A binder for this site on a CopY family transcriptional regulator from Acidobacteriota faces a mixed chemical problem. The target's helices present aromatic and aliphatic side chains among serines, arginines and acidic residues, and covering the nonpolar surface means displacing water from its polar neighbours too.

Target sequence: MIRFLKNSIARPSQVAPQLTLGRLEFDLMQILWSRGESNVRDVVQQLKRPLAYTTVMTTLDRLHKKGLLNRRMPDRAFLYSARLSSQEWGRQRAENMLVAFLAGSHPSRELLLSSFLDAVGEHDAVLLDELEKKIRRKRRELLRRGRS

Starting design, an 88-residue helical minibinder: DERRRRRRERREAIRDLAFIFLLLALLFQRSRRRRRDRRRRRRFRALLEALARKAARLAEEDPDDPEVRELFFPFYQVFYSLFSSDYQ

The predicted pose of the binder on its target:
């Protein structure tokens, strides 16, 4: 079922964005998320701190190279816009961080999961039942796909 | 040597608490069920607040540790991005 949906849409460019953001990068993203498509001068004017035009310009270009911005030049200046909404970026970044955490060799990872489940059970037993159902469903999906 | 071990253990505890908090926040946001029990939401919010307070207490035990601030920044970015629209 899901495989038919994946095959029905061909995308010419599917470059995974680099989701990490430094402090200035995050500030610029917040401006673009709030105002929409903007040129470099508009972004400089919206910043709460005095930064050189070229510093903002190079940072916007870096965000574009990271796959986080669209860029077009309808006239004499580049216009930048965010490819992902704030919520889409946040969700993808959170998932990315969790995957990296789970992939690393963390000595207390099993204890962390146990403590999490204990806390959920103490405060919301219905959520614990929902988690069990989701785990069982996911395991059936993975077995059907032949993944180990 | 004892100080370095304590600092490492503290950073790991804070990181673990931040990941539990993140996991709970994502599960809460993804659940948009009509059965929105006010009592359950208060309990869940209390759990999130308790985790945040514990992480803050650990951070205050060594306020000069620059690594602790770097641990919080990515989690701050994510929570702001996920929940900023709810604040308005």
């Amino acid at each position: 079922m899901i495989r038919f949906l994946k095959n029905s849409i061909a995308r010419p460019s599917q470059v995974a964005p680099q989701l990490t953001l430094g402090r200035l990068e995050f500030d610029l993203m917040q401006i673009l998320w709030s105002r929409g498509e903007s040129n470099v001068r508009d972004v400089v004017q919206q910043l709460k701190r005095p930064l050189a035009y070229t510093t903002v310009m190079t940072t916007l270009d870096r965000l574009h190279k990271k796959g986080l911005l669209n860029r077009r030049m309808p006239d004499r200046a580049f216009l930048y816009s965010a490819r992902l909404s704030s919520q889409e970026w946040g969700r993808q970044r959170a998932e990315n961080m969790l995957v990296a955490f789970l992939a690393g060799s963390h000595p207390s990872r099993e204890l962390l999961l146990s403590s999490f489940l204990d806390a959920v059970g103490e405060h919301d037993a219905v959520l614990l039942d929902e988690l069990e159902k989701k785990i069982r469903r996911k395991r059936r999906e993975l077995l059907r796909r032949g993944r180990s | 040597d004892e100080r370095r071990r304590r600092r490492r253990e503290r950073r790991e505890a804070i990181r673990d608490l931040a990941f539990i908090f993140l996991l709970l926040a994502l599960l809460f946001q993804r659940s948009r069920r009509r059965r929105r029990d006010r009592r359950r939401r208060r309990r869940f919010r209390a759990l999130l607040e308790a985790l945040a307070r514990k992480a803050a207490r650990l951070a205050e035990e060594d306020p000069d540790d620059p690594e602790v601030r770097e641990l919080f920044f990515p989690f701050y970015q994510v929570f702001y991005s996920l929940f900023s629209s709810d604040y308005q």

Nothing here is measured in a laboratory: all structures are modelled, and each outcome reflects a computed assessment of the interface. Every trial changes several binder residues in the parent, the best design so far, so explanations for individual changes are inferences.

## Trial 1

Asp16→Ile, Phe19→Leu and Gln29→Leu in helix 1, with Tyr80→Trp in helix 4, give a predicted gain. Ile16 replaces a charge against target Leu112 with hydrocarbon, and Leu19 reaches that residue while keeping Leu98 and Phe101. The larger ring of Trp80 adds target Trp33 to Phe26 and Gln30, whereas Leu29 has no steady partner. Better nonpolar coverage plausibly helps, and this design becomes the parent.

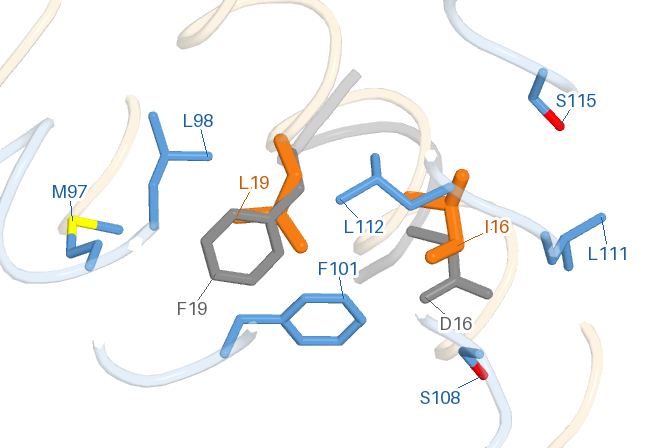
Phe19→Leu and Asp16→Ile near target Leu98, Phe101 and Leu112, with old side chains gray, new ones orange and target residues blue. In every panel, a dashed line is a polar contact in that particular model; the text counts only contacts that most of the models share.

## Trial 2

With Leu19→Gln and, in helix 4, Phe73→Thr, the predicted loss is large. Gln19 keeps only Phe101 of the target's hydrophobic patch, where an amide is probably costly to bury. Thr73 gives up the ring's packing on target Gly22 and Arg23.

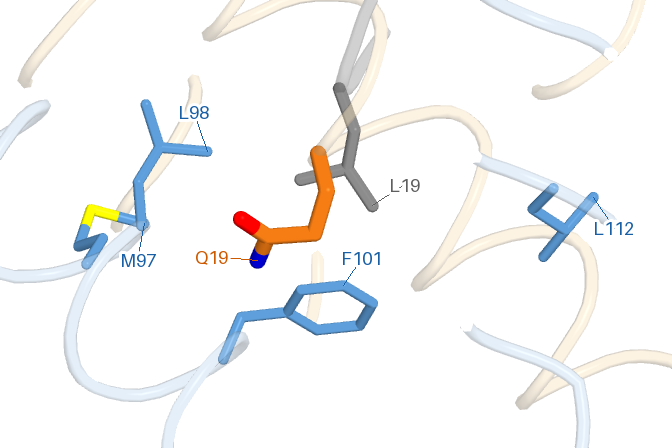
Leu19→Gln near target Leu98, Phe101 and Leu112.

## Trial 3

Leu27→Asp in helix 1, Phe73→Met and Leu82→Phe in helix 4 bring a large predicted loss. Asp27 trades packing on target Phe116 and Leu131 for a salt bridge with Lys134, perhaps a poor exchange. Met73 and Phe82 keep their predecessors' partners, but binder Leu19 loses target Leu98 and binder Leu23 loses Phe116, suggesting a looser helix 1.

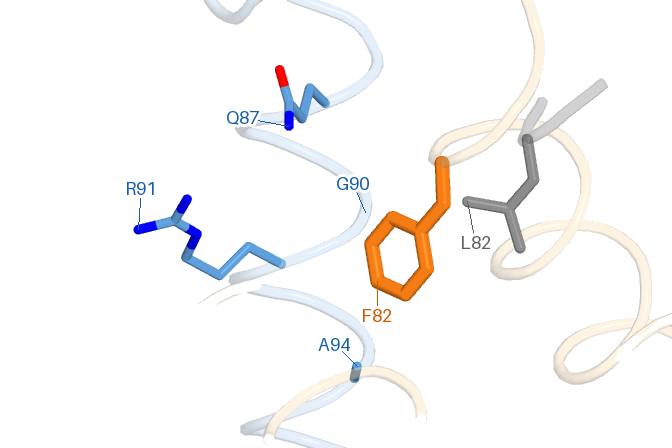
Leu82→Phe beside target Gly90 and Arg91.

## Trial 4

A predicted gain follows Ile20→Thr in helix 1 and Pro74→Glu in helix 4. Threonine gives up target Leu112 but still packs on Ser115 and Phe116, and adds a hydrogen bond to the serine. Glu74 exchanges proline's contact with target Met97 for a salt bridge with Arg93. Each new polar group finds a partner, and both changes enter the parent.

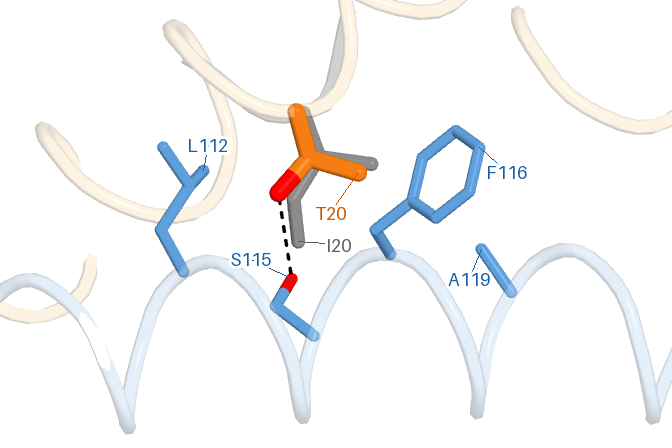
Ile20→Thr beside target Ser115 and Phe116.

## Trial 5

Leu26→Ala in helix 1, with Phe75→Val and Tyr76→Leu in helix 4, produces a large predicted loss. In the parent, Leu26 lies against target Arg91, Ala94 and Glu95, Phe75 against Met97, and Tyr76 against Phe26. Shrinking them together may remove too much surface, but the variant cannot be placed reliably, so its contacts are unknown.

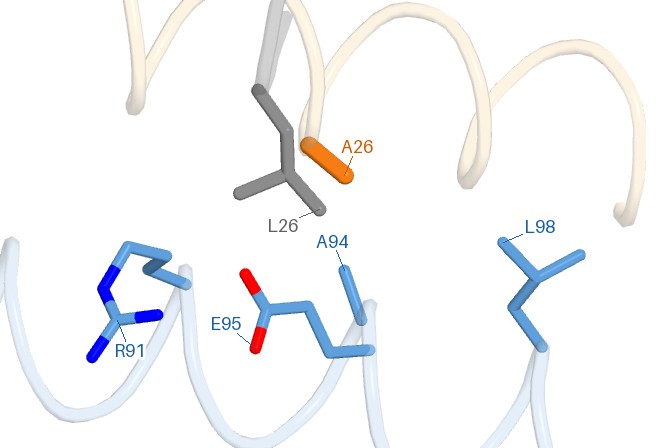
Leu26→Ala with target Arg91, Ala94 and Glu95.

## Trial 6

Combining Leu23→Ile in helix 1, Leu47→Thr in helix 3 and Gln77→Ser in helix 4 yields a predicted gain. Ile23 adds target Leu112 to Leu98 and Phe116, while Thr47 stays on Ala119 and His123. Ser77 keeps target Phe26 but gives up Trp89 and a hydrogen bond to the Leu21 backbone. Helix 4 may settle more closely, since binder Phe73 now reaches target Phe26 and binder Val78 reaches Trp89 and Gly90. All three changes are carried forward.

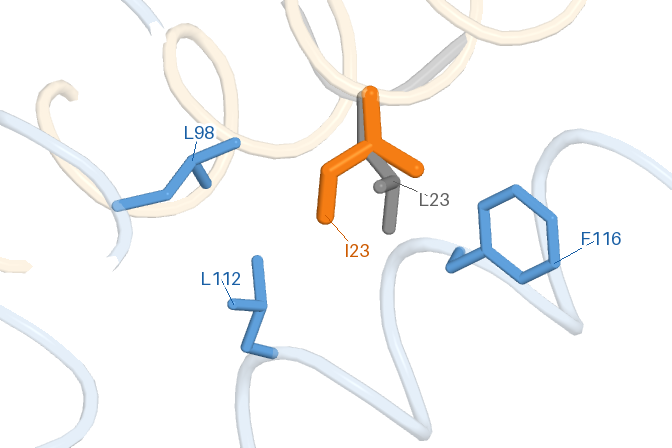
Leu23→Ile among target Leu98, Leu112 and Phe116.

## Trial 7

Leu19→Tyr, Thr20→Ser, Leu26→Val and Leu82→Gln result in a large predicted loss. Tyr19 extends to target Met97 and Leu112, and Gln82 hydrogen-bonds to the Gln87 backbone while leaving Arg91. However, Ser20 loses target Ser115 despite its hydroxyl, and the shorter Val26 only grazes Ala94. Threonine's methyl group may help position its hydroxyl.

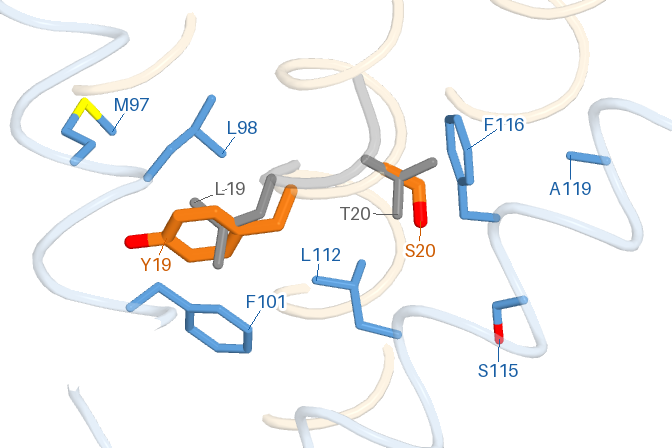
Leu19→Tyr and Thr20→Ser near target Leu98, Phe101, Ser115 and Phe116.

## Trial 8

Arg40→Gln in helix 3, Leu82→Ile, and Asp86→Lys in the terminal loop lead to a predicted loss. Gln40 replaces a salt bridge to target Glu130 with a hydrogen bond to Asp124, and Ile82 keeps Gly90 but not Arg91. Lys86 abandons the aspartate's packing around target Trp33 and its hydrogen bonds to Ser86, which an amine cannot accept in the same way.

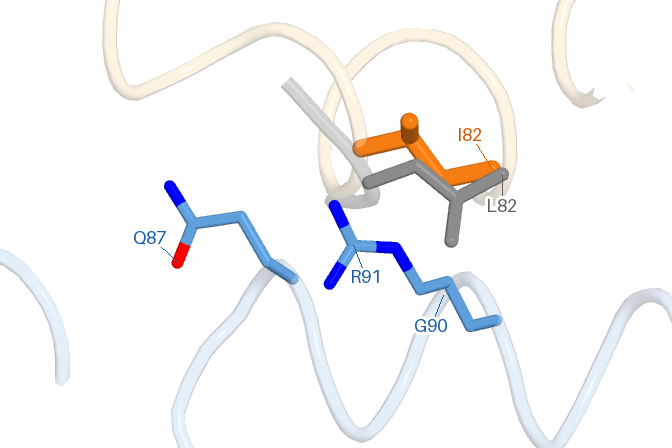
Leu82→Ile near target Gly90 and Arg91.

## Trial 9

The predicted loss is large for Thr20→Phe and Leu24→Val in helix 1 together with Phe73→Asp. Phe20 touches target Phe116 but has no hydroxyl for Ser115, and Val24 seems too short to reach Phe116. Asp73 forms a salt bridge with target Arg23 at the expense of packing on Gly22, Arg23 and Phe26.

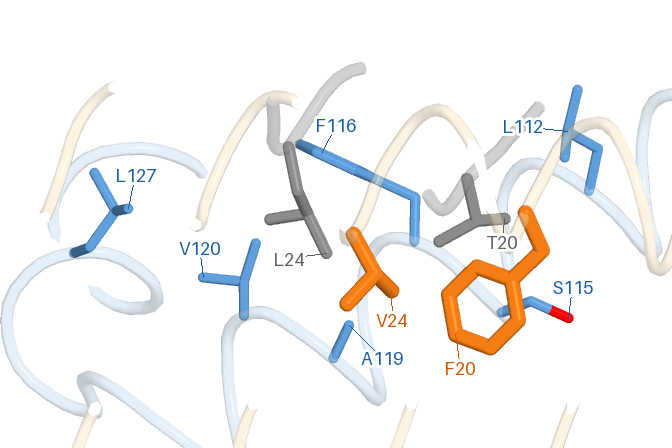
Thr20→Phe and Leu24→Val near target Ser115 and Phe116.

## Trial 10

Glu12→Thr in helix 1 and Tyr76→Val give a large predicted loss. The shorter Thr12 drops the hydrogen bond to target Ser108, and binder Thr20 loses Ser115, suggesting that the helix shifts. Tyr76 only brushes target Phe26 in the parent, so contacts say little about the cost of replacing it.

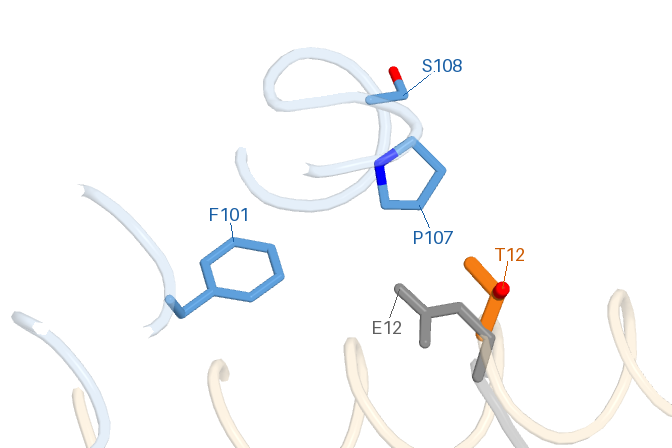
Glu12→Thr near target Phe101 and Ser108.

## Trial 11

A large predicted loss accompanies Phe44→Met and Leu51→His in helix 3 with Arg69→Lys in helix 4. The more polar His51 no longer packs on target Ala119. Met44 loses only a faint contact with target Asp124, and Lys69 skims Arg23 as before. These small differences do not readily explain so large an effect.

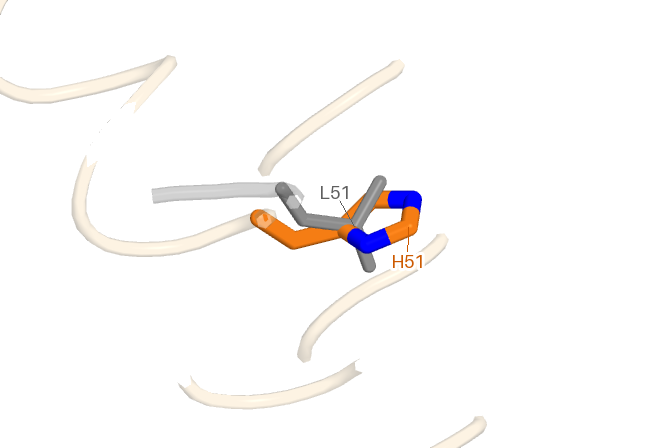
Leu51→His, with the old binder laid onto the new pose and no target residue close enough to draw.

## Trial 12

Glu12→Val, Leu24→Gly, Leu26→Phe and Arg40→Asn produce a large predicted loss. Val12 cannot hydrogen-bond to target Ser108, and neutral Asn40 loses Glu130. Gly24 leaves almost nothing against target Phe116 and may destabilize its helix. The binder's new Phe26 comes off target Ala94, so extra bulk adds no packing here.

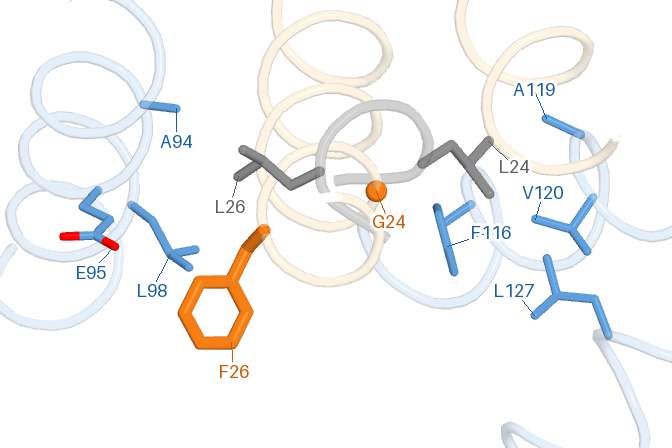
Leu26→Phe and Leu24→Gly near target Ala94, Glu95 and Phe116.

## Trial 13

For Leu22→Ile in helix 1, Phe44→Tyr, and Glu74→Lys and Ser81→Ala in helix 4, the outcome is a predicted loss. Ile22 adds target Met97, Tyr44 hydrogen-bonds to Asp124 and packs on Leu127, and Ala81 preserves the backbone hydrogen bonds to Ser86 and Gln87. The likeliest liability is Lys74, which puts a positive charge beside target Arg93 in place of a salt bridge.

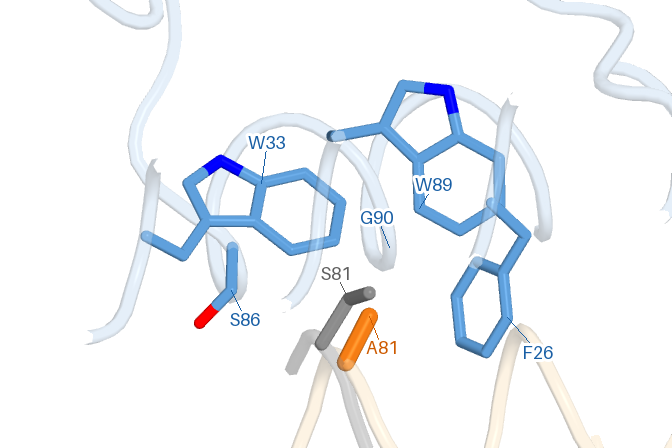
Ser81→Ala beside target Ser86 and Trp89.

## Trial 14

Leu27→Ile with Arg40→Gln registers a predicted loss. Ile27 moves from target Leu127 to Phe116, and Gln40 gives up the salt bridge with Glu130. Binder Arg43 also loses target Asp124, as in trial 8, so helix 3 may be less well held against this acidic edge.

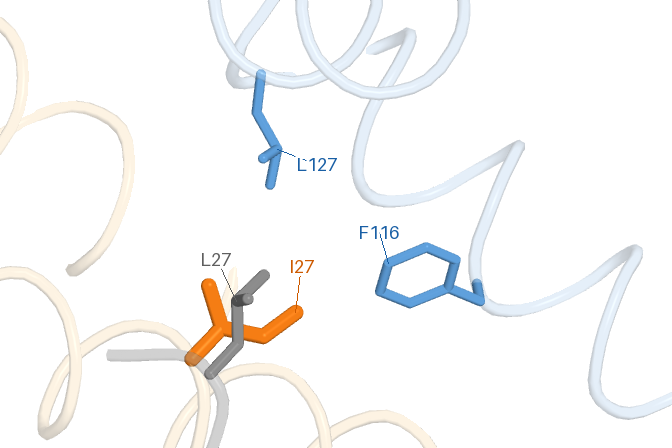
Leu27→Ile near target Phe116 and Leu127.

## Trial 15

Arg38→Pro in helix 3, Thr47→Ile, Ser77→Gln and Asp86→Arg amount to a predicted loss. Position 38 has no steady partner either way, though proline could disturb the helix, and Ile47 keeps target Ala119 and His123. Gln77 regains the target's Leu21 backbone and Trp89, while binder Phe73 loses Phe26. Arg86, like lysine earlier, forfeits the aspartate's hold on target Trp33, Ser85 and Ser86.

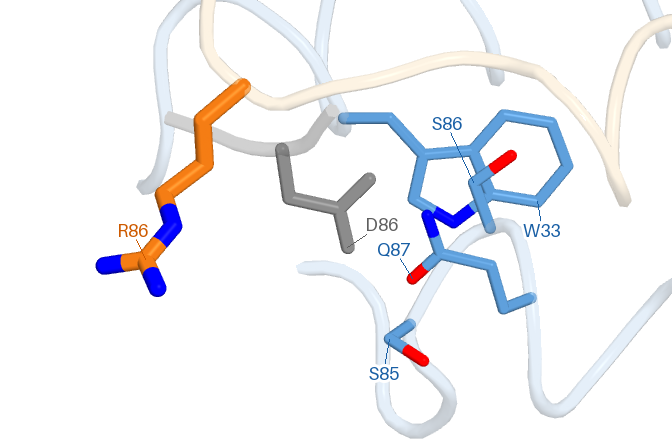
Asp86→Arg near target Trp33, Ser85 and Ser86.

## Trial 16

Trp80→Ser and Ser81→Tyr bring a large predicted loss. Ser80 vacates target Phe26, Gln30 and Trp33. Tyr81 reaches these same residues, but its backbone no longer hydrogen-bonds to target Ser86 and Gln87. Moving the ring one position along apparently prevents the helix end from seating closely.

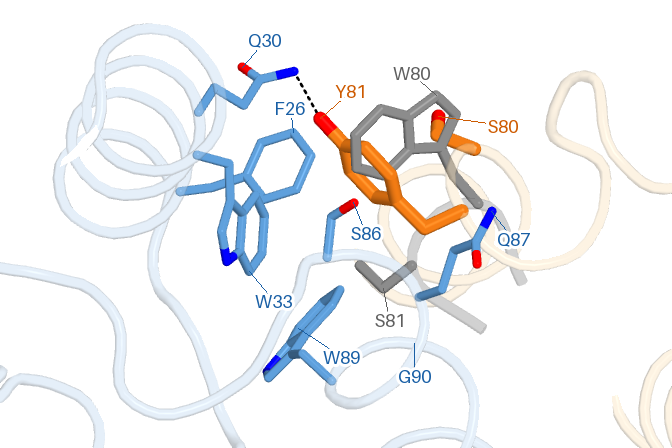
Ser81→Tyr and Trp80→Ser near target Phe26, Gln30, Trp33 and Trp89.

## Trial 17

Phe73→Val and Glu74→Asp give a large predicted loss. Valine scarcely reaches target Arg23 and misses Gly22 and Phe26. Asp74 keeps the negative charge but loses the salt bridge with target Arg93, probably because it is one methylene shorter.

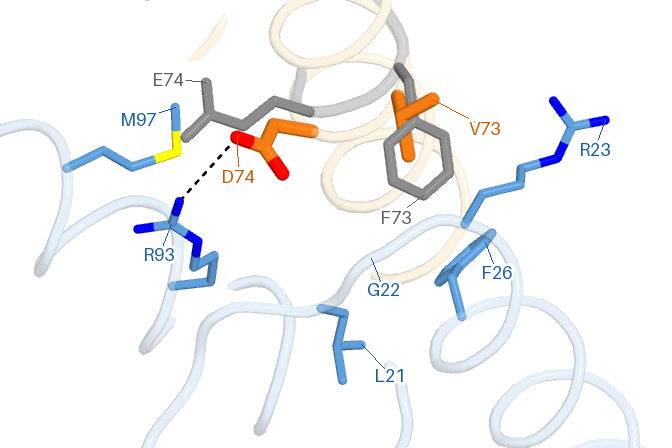
Phe73→Val and Glu74→Asp near target Arg23, Phe26 and Arg93.

## What the site asks of a binder

The best design is that of trial 6, a large predicted gain over the start with a confidently modelled interface. It carries Asp16→Ile, Phe19→Leu, Ile20→Thr, Leu23→Ile, Gln29→Leu, Leu47→Thr, Pro74→Glu, Gln77→Ser and Tyr80→Trp.

Final sequence: DERRRRRRERREAIRILALTFLILALLFLRSRRRRRDRRRRRRFRATLEALARKAARLAEEDPDDPEVRELFFEFYSVFWSLFSSDYQ

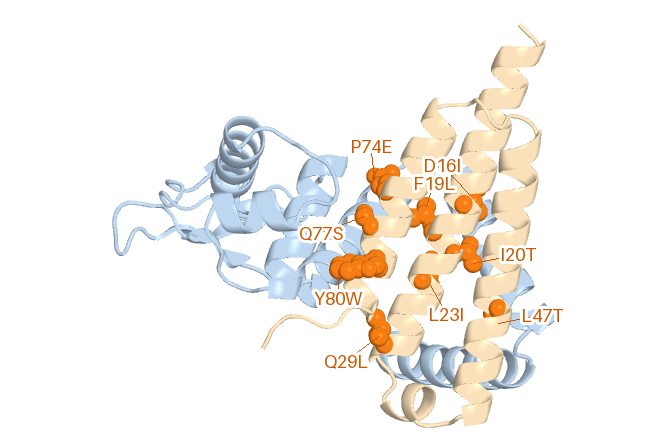
The final complex, with the target pale blue, the binder pale orange and side chains that differ from the start as orange spheres.

On binder helix 1, the predictions favor aliphatic side chains at 16, 19 and 23 over target Leu98, Phe101 and Leu112, and leucines at 24, 26 and 27 against Phe116, Ala94 and Leu127. Binder Thr20 and Glu12 supply hydrogen bonds to target Ser115 and Ser108.

On helix 4, they favor aromatic rings at 73 and 80 around target Phe26, small residues at 77 and 81, leucine at 82 over Gly90 and Arg91, and a glutamate at 74 to reach Arg93. At the margins, binder Arg40 pairs with target Glu130, and binder Asp86 with target Ser86.

The predictions argue against trading nonpolar packing for a salt bridge at 27 or 73, placing a positive charge at 74 or 86, and shortening side chains that only just reach their partners. Because no change is tested alone, these preferences are firmest where several replacements agree, as at binder positions 26, 40 and 73.